# Fitting a nanobody to a DPANN protease domain

A histidine sits on a loop at one edge of this site, just ahead of a strand bearing a lysine and an arginine. The target is a putative ATP-dependent zinc protease domain-containing protein from the DPANN group, and the binder is a nanobody (VHH).

Target sequence: MGEYKTLNGKILIGLTEKVNIEHDNGKKNVIAKIDTGATKSSIDTNLAAELRLGPVIKSKLVKSAHGSKLRPIIEATIELAGKNIKSEFTLADRDHMKYRILIGQNILRNGFLIDPGK

Starting nanobody: QVQLVETGGGLVQPGGSLRLSCTASGFTITTYLMHWVRQAPGKGLEWLSSILAAFNWTSYADSVKGRFTISRDNAKNTLYLQMNSLQPDDTAVYFCARDFFYDDGDGEEYWGQGTQVTVSS

Predicted complex (target, then binder):
């Protein structure tokens, strides 16, 4: 089960996957949530700080109950199913959640097919 | 429990300076997005500045850029707003806030009680 099947050059992945996060002195292995419903990927702020990721390269204002909320964005490289992808991640408060990384459409469009049964 | 307490407000003459403090308890400010926000009499909330200390990242509204400086003291778990070149239209109640963001929805924000700043001759 450590092998990834391909179909027409696309890699088949499940609803969760092991990913390696590149950082200054190596790679950090974590389990990521694969979320086709999310347009952007996110990483827990504490985890990103622990790995010394960053800098914040931009921020996005999003609507909230109080008008606008500021969402900082970093760039990081992950290895997902053997493929290295440099992409943007929103810093989010996921420290209390089962998965501290969420992989969204901005990463999934890099040659992946999702099988919820896998 | 999360608490935020602002201090350092007061009366100051136009052109003057003031430093506000926000002491946090129940959490460590370093990895939370922290904000300064104000509300002038009869007006809505106006965002002024944000800091994410773990990333040495700050941002400012255009209206205060160059006059206001956000900073922190991690050992005291305290956020600061240095305000220079104050003018009468800076008169407001100033709040600090902790942001909380889930990637699938908004989290709960925490606010202090606010501190009054009055700029008048």
């Amino acid at each position: 089960m450590g092998e990834y099947k391909t179909l027409n050059g696309k890699i088949l992945i499940g609803l969760t996957e092991k990913v390696n996060i590149e950082h200054d002195n190596g790679k950090k292995n974590v389990i990521a949530k694969i979320d086709t419903g999310a347009t952007k990927s996110s990483i827990d702020t504490n985890l990103a700080a622990e790995l010394r990721l960053g800098p914040v390269i931009k921020s996005k204002l999003v609507k909230s109950a109080h008008g606008s909320k500021l969402r900082p964005i970093i760039e990081a490289t992950i290895e997902l199913a053997g493929k290295n992808i440099k992409s943007e991640f929103t810093l989010a408060d996921r420290d209390h959640m089962k998965y501290r990384i969420l992989i969204g459409q901005n990463i999934l469009r890099n040659g992946f097919l999702i099988d919820p049964g896998k | 429990q999360v608490q935020l307490v602002e201090t350092g407000g007061g009366l100051v003459q136009p052109g003057g300076s003031l430093r506000l403090s926000c002491t946090a308890s129940g959490f460590t400010i370093t990895t939370y997005l922290m904000h300064w926000v104000r509300q002038a009499p009869g007006k809505g909330l106006e965002w002024l500045s944000s800091i994410l200390a773990a990333f040495n990242w700050t941002s400012y509204a255009d209206s205060v850029k160059g006059r206001f400086t956000i900073s922190r003291d991690n050992a005291k778990n305290t956020l600061y707003l240095q305000m220079n070149s104050l003018q009468p239209d800076d008169t407001a109640v100033y709040f600090c806030a902790r942001d909380f963001f889930y990637d699938d929805g908004d989290g709960e924000e925490y606010w202090g009680q606010g501190t009054q700043v009055t700029v008048s001759s």

Numbering runs sequentially along each chain and follows no antibody scheme. All structures and effects here are model predictions, untested by experiment. Each mutant is built on, and compared with, the best nanobody so far, called the working design.

## CDR3 and the basic strand

The first mutant, D106E, leaves predicted affinity about the same. The binder's D106 forms a salt bridge with target R71, whereas the longer glutamate only brushes target K69 and R71. Binder F101 also loses its backbone hydrogen bonds to target D93. These losses carry no evident cost, and the starting sequence remains the working design.

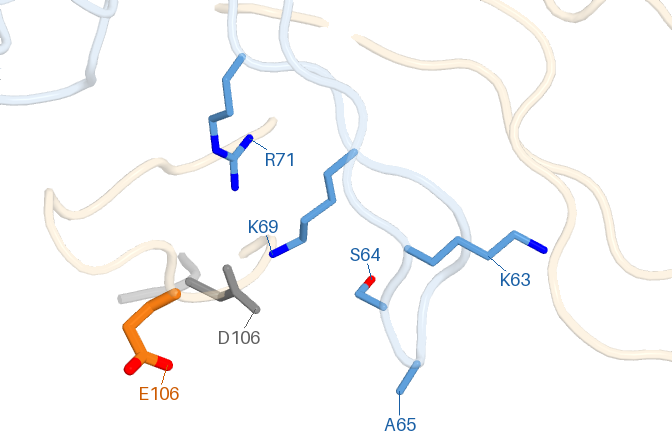
D106E near target K69 and R71, with the old side chain gray, the new one orange and target residues blue. Only one of the repeated predictions is pictured each time, with dashes for its possible hydrogen bonds; the text goes by what most predictions agree on, which may be fewer bonds.

With F101V+G107S, predicted affinity rises. The smaller valine gives up target T90 but keeps contact with R71 and A92, along with the backbone hydrogen bonds to D93. Serine adds a hydrogen bond to target K69, which glycine hardly reached, and the binder's framework V37 now meets target H66. Either replacement could be responsible, and both enter the working design.

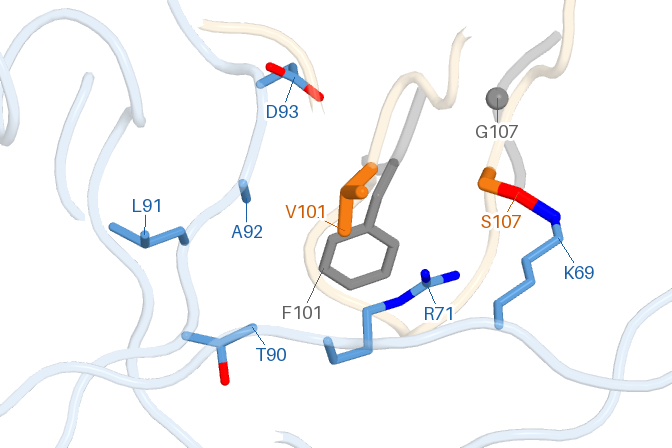
F101V+G107S with target K69, R71 and T90 through D93.

## CDR2 and the hydrophobic patch

Predicted affinity falls with A54F. The binder's alanine just grazes A49 on the target's helix, and phenylalanine rests against it properly. Elsewhere, however, binder T31 loses its packing against target N46, and binder V37 and E109 lose interactions with target H66. The bulky ring may win its local contact by nudging the whole nanobody aside.

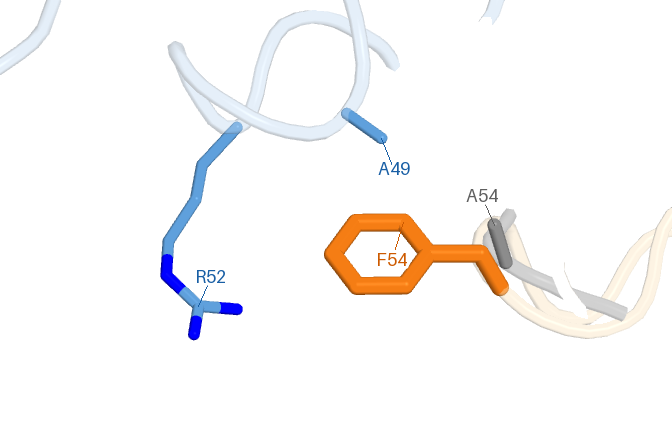
A54F beside target A49 and R52.

For W57Y+G105L, predicted affinity decreases. The binder's tryptophan covers target V56, S59, L70 and P72; tyrosine hydrogen-bonds to that serine but lets go of L70. In CDR3, leucine loses the glycine's backbone hydrogen bond to target R71 and finds no steady partner. Either loss might outweigh the gains, which include a salt bridge from binder R98 to target D93.

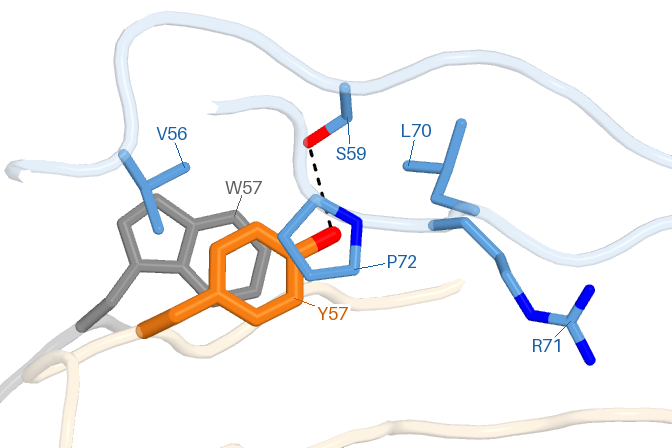
W57Y among target V56, S59, L70, R71 and P72.

The binder replacements W57L+S59D make little difference to predicted affinity. Leucine still reaches target V56, L70 and P72, while the new aspartate only skims target K60 and L70. Nonpolar coverage may therefore matter more at position 57 than an aromatic ring, though the paired change leaves this uncertain. Neither replacement is kept.

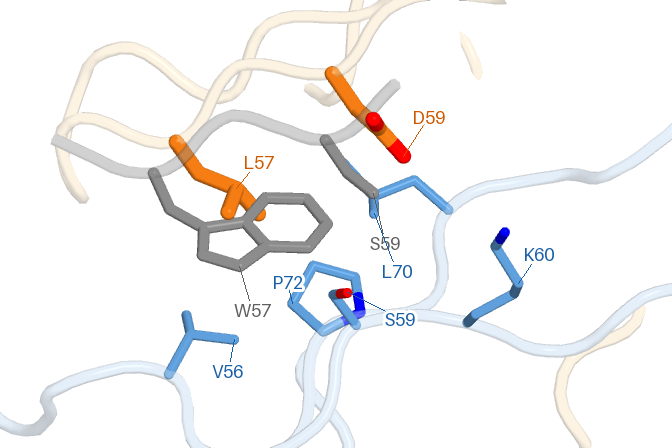
W57L+S59D with target V56, S59, K60, L70 and P72.

## Charged partners for CDR1 and CDR3

Predicted affinity holds steady with D99E. In the working design, binder D99 pairs with target R71, and glutamate, one methylene longer, bridges both K69 and R71. Binder E109 meanwhile loses its packing against target H66. The extra salt bridge brings no clear net benefit, and the working design is unchanged.

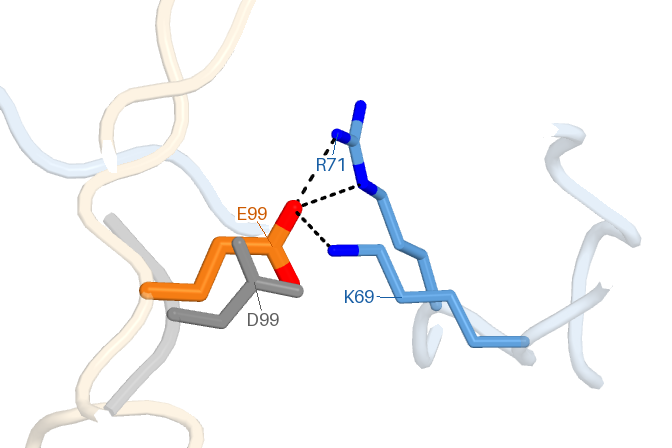
D99E with target K69 and R71.

Next comes Y32K+L33I+D99E, and predicted affinity increases. Where tyrosine simply lay against target D93, lysine forms salt bridges with both D93 and D95, a natural match for this acidic loop. Isoleucine keeps the leucine's contact with target P72 and adds T45, while glutamate again spans target K69 and R71.

Because D99E alone changes little, the CDR1 replacements probably contribute, separately or in concert with it. All three are carried forward.

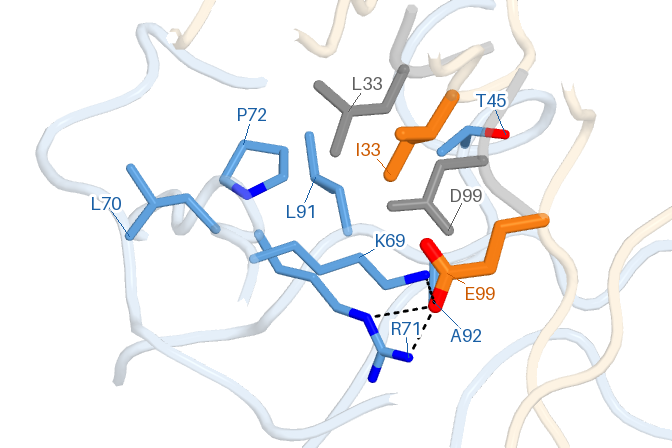
D99E and L33I with nearby target residues, including T45, K69, R71 and P72.

## Around the helix and the acidic loop

L52Q makes predicted affinity fall sharply. The binder's leucine nestles against target T45 and L91, but the glutamine mutant cannot be placed reliably on the target, so its contacts are unknown. A polar amide plausibly suits this largely nonpolar spot poorly, since it must shed water with few hydrogen bonds on offer in return.

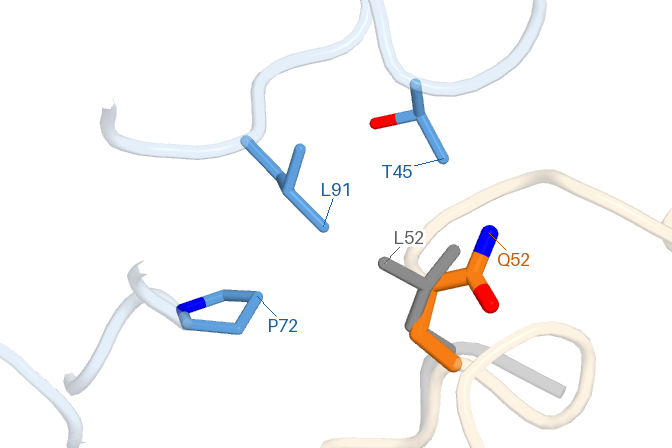
L52Q near target T45, P72 and L91.

With R98K, predicted affinity is essentially unchanged. The binder's arginine pairs with target D93 and D95, whereas lysine reaches only D93, and binder E109 gains a hydrogen bond to target H66. The second salt bridge seems dispensable, perhaps because binder K32 already engages both aspartates. Arginine stays.

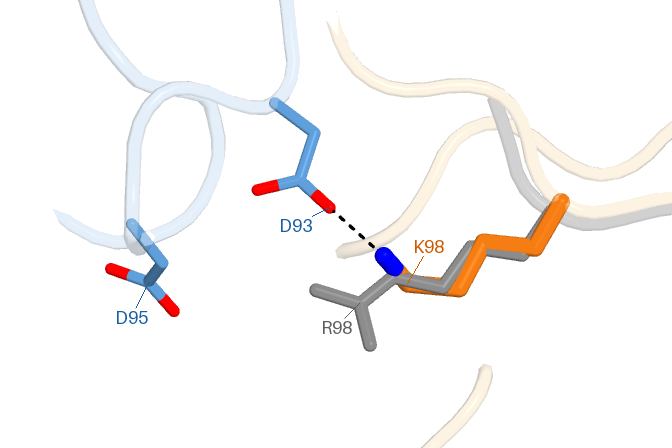
R98K beside target D93 and D95.

F55V brings a large decrease in predicted affinity. The binder's phenylalanine stretches from target V56 and L91 across to A48 and A49 on the helix. Valine holds the first pair and loses the second, suggesting that this position needs reach as well as hydrophobicity.

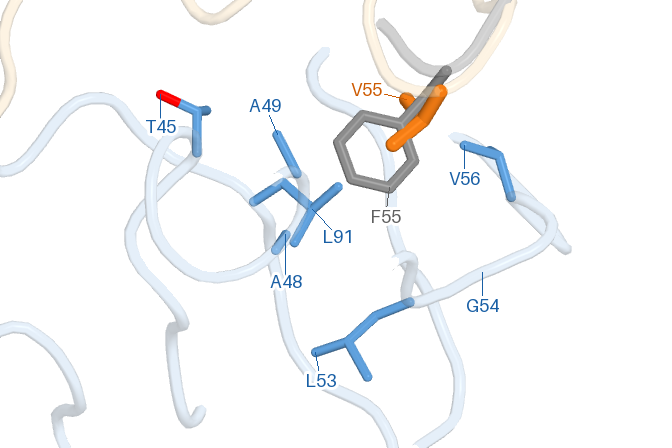
F55V against the target patch that includes A48, A49, V56 and L91.

In K32R+E99W+Y102N, predicted affinity falls steeply. Arginine preserves the lysine's salt bridges to target D93 and D95. Tryptophan leans on target S68 and K69 but has no charge to pair with K69 and R71, and asparagine largely withdraws from the tyrosine's partners, target H96 and M97. The lost salt bridges are a reasonable suspect, though this mutant alone cannot separate the three effects.

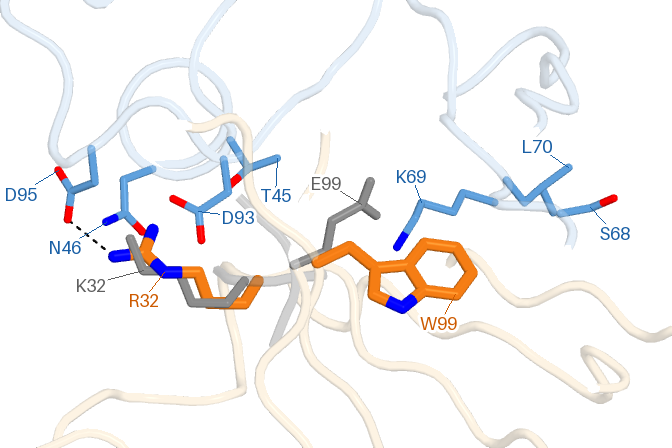
K32R and E99W with target residues including S68, K69, D93 and D95.

When the replacement is F55I, predicted affinity decreases. Of the phenylalanine's four target partners, isoleucine retains only V56, and a new hydrogen bond from binder K32 to target N46 does not make up the difference. Both branched side chains tried here miss the helix alanines. The contacts do not explain why valine costs more.

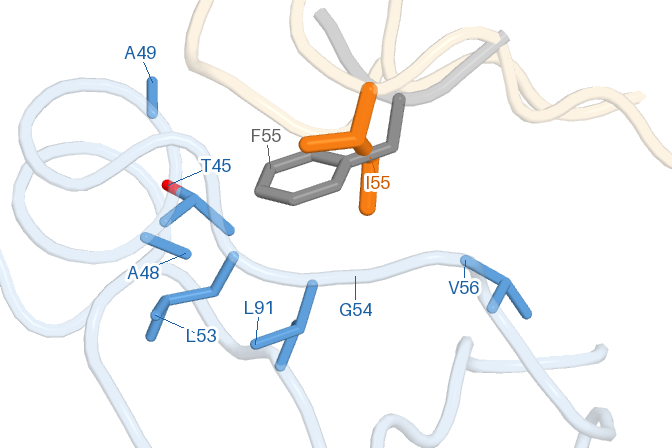
F55I with surrounding target residues, including A48, A49, V56 and L91.

## CDR3 and its neighbours in the interface

With Y102G, predicted affinity rises sharply. The binder's tyrosine lay against target H96 and M97, while glycine scarcely meets M97. Other contacts shift: the binder's framework W47 gains a backbone-to-backbone hydrogen bond with target H66 and a contact with S68. Binder V101 trades target A92 for R94, and binder D103 loses a salt bridge to target K33.

Local contacts alone do not explain the gain. Removing the ring, or making the backbone more flexible, may let the nanobody settle more comfortably. Glycine joins the working design.

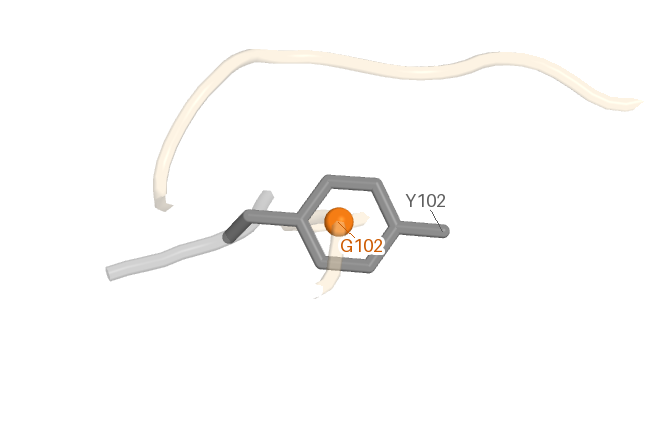
Y102G, with the old binder laid onto the new pose and no target residue close enough to draw.

Predicted affinity decreases greatly for H35W+L52S+G102L, and no dependable bound structure emerges. In the working design, binder H35 and G102 only graze target K69 and M97, respectively, while L52 sits against target T45 and L91. A polar residue at 52 echoes L52Q, but added bulk at either of the other positions could also be responsible.

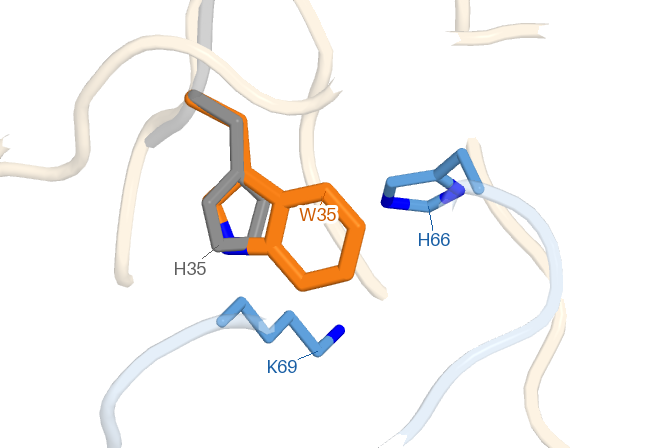
H35W near target H66 and K69, with the mutant laid onto the earlier design's pose.

I33N+F100I+S107D produces a large fall in predicted affinity, and the modelled complex is too uncertain to interpret. Before the change, binder I33 contacts target T45 and P72, F100 lies against target D93 and H96, and S107 hydrogen-bonds to target R71. Lost nonpolar packing is a plausible cause, but no single replacement can be blamed.

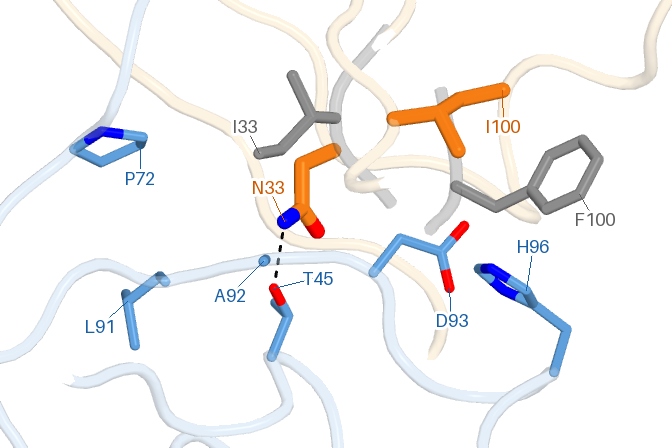
I33N and F100I with target T45, P72, L91, A92, D93 and H96.

With E99W alone, predicted affinity falls markedly. Tryptophan touches target K69 but forfeits the glutamate's salt bridges to K69 and R71. The hydrogen bonds from binder W47 to target H66 and from binder S107 to target R71 disappear too. The basic strand appears to favor a compact acid here, and this replacement could account for much of the loss in K32R+E99W+Y102N.

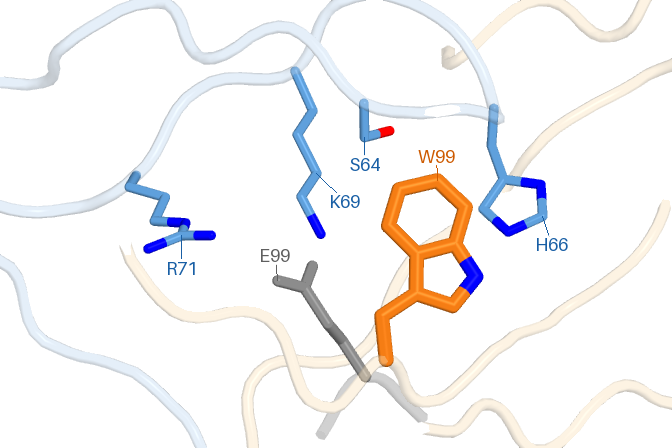
E99W among target S64, H66, K69 and R71.

## The whole interface

The best design overall carries Y32K+L33I+D99E+F101V+Y102G+G107S. Its predicted affinity is far higher than that of the start, and its interface is modelled with confidence.

Final nanobody: QVQLVETGGGLVQPGGSLRLSCTASGFTITTKIMHWVRQAPGKGLEWLSSILAAFNWTSYADSVKGRFTISRDNAKNTLYLQMNSLQPDDTAVYFCAREFVGDDGDSEEYWGQGTQVTVSS

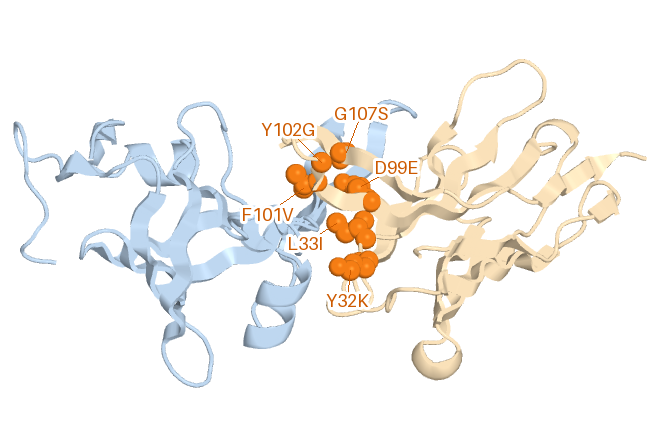
The final complex, with the target pale blue, the binder pale orange and side chains that differ from the start as orange spheres.

The predictions favor nonpolar side chains against the target's helix and the patch formed by V56, P72 and L91. On the binder, that means leucine at 52, phenylalanine at 55 and hydrophobic residues at 33 and 57. They also favor matched charges: an acid at binder 99 for target K69 and R71, and basic residues at 32 and 98 for the target's D93 and D95 loop.

Around these, binder V101 holds target D93 through its backbone, S107 hydrogen-bonds to target R71, and framework V37, L45, W47 and W111 surround the target's loop histidine, H66. Glycine is the preferred residue at binder 102, despite making little contact itself. The choices to avoid, as modelled, are a polar residue at 52, a bulky ring at 54, a smaller branched side chain at 55 and tryptophan in place of the acid at 99.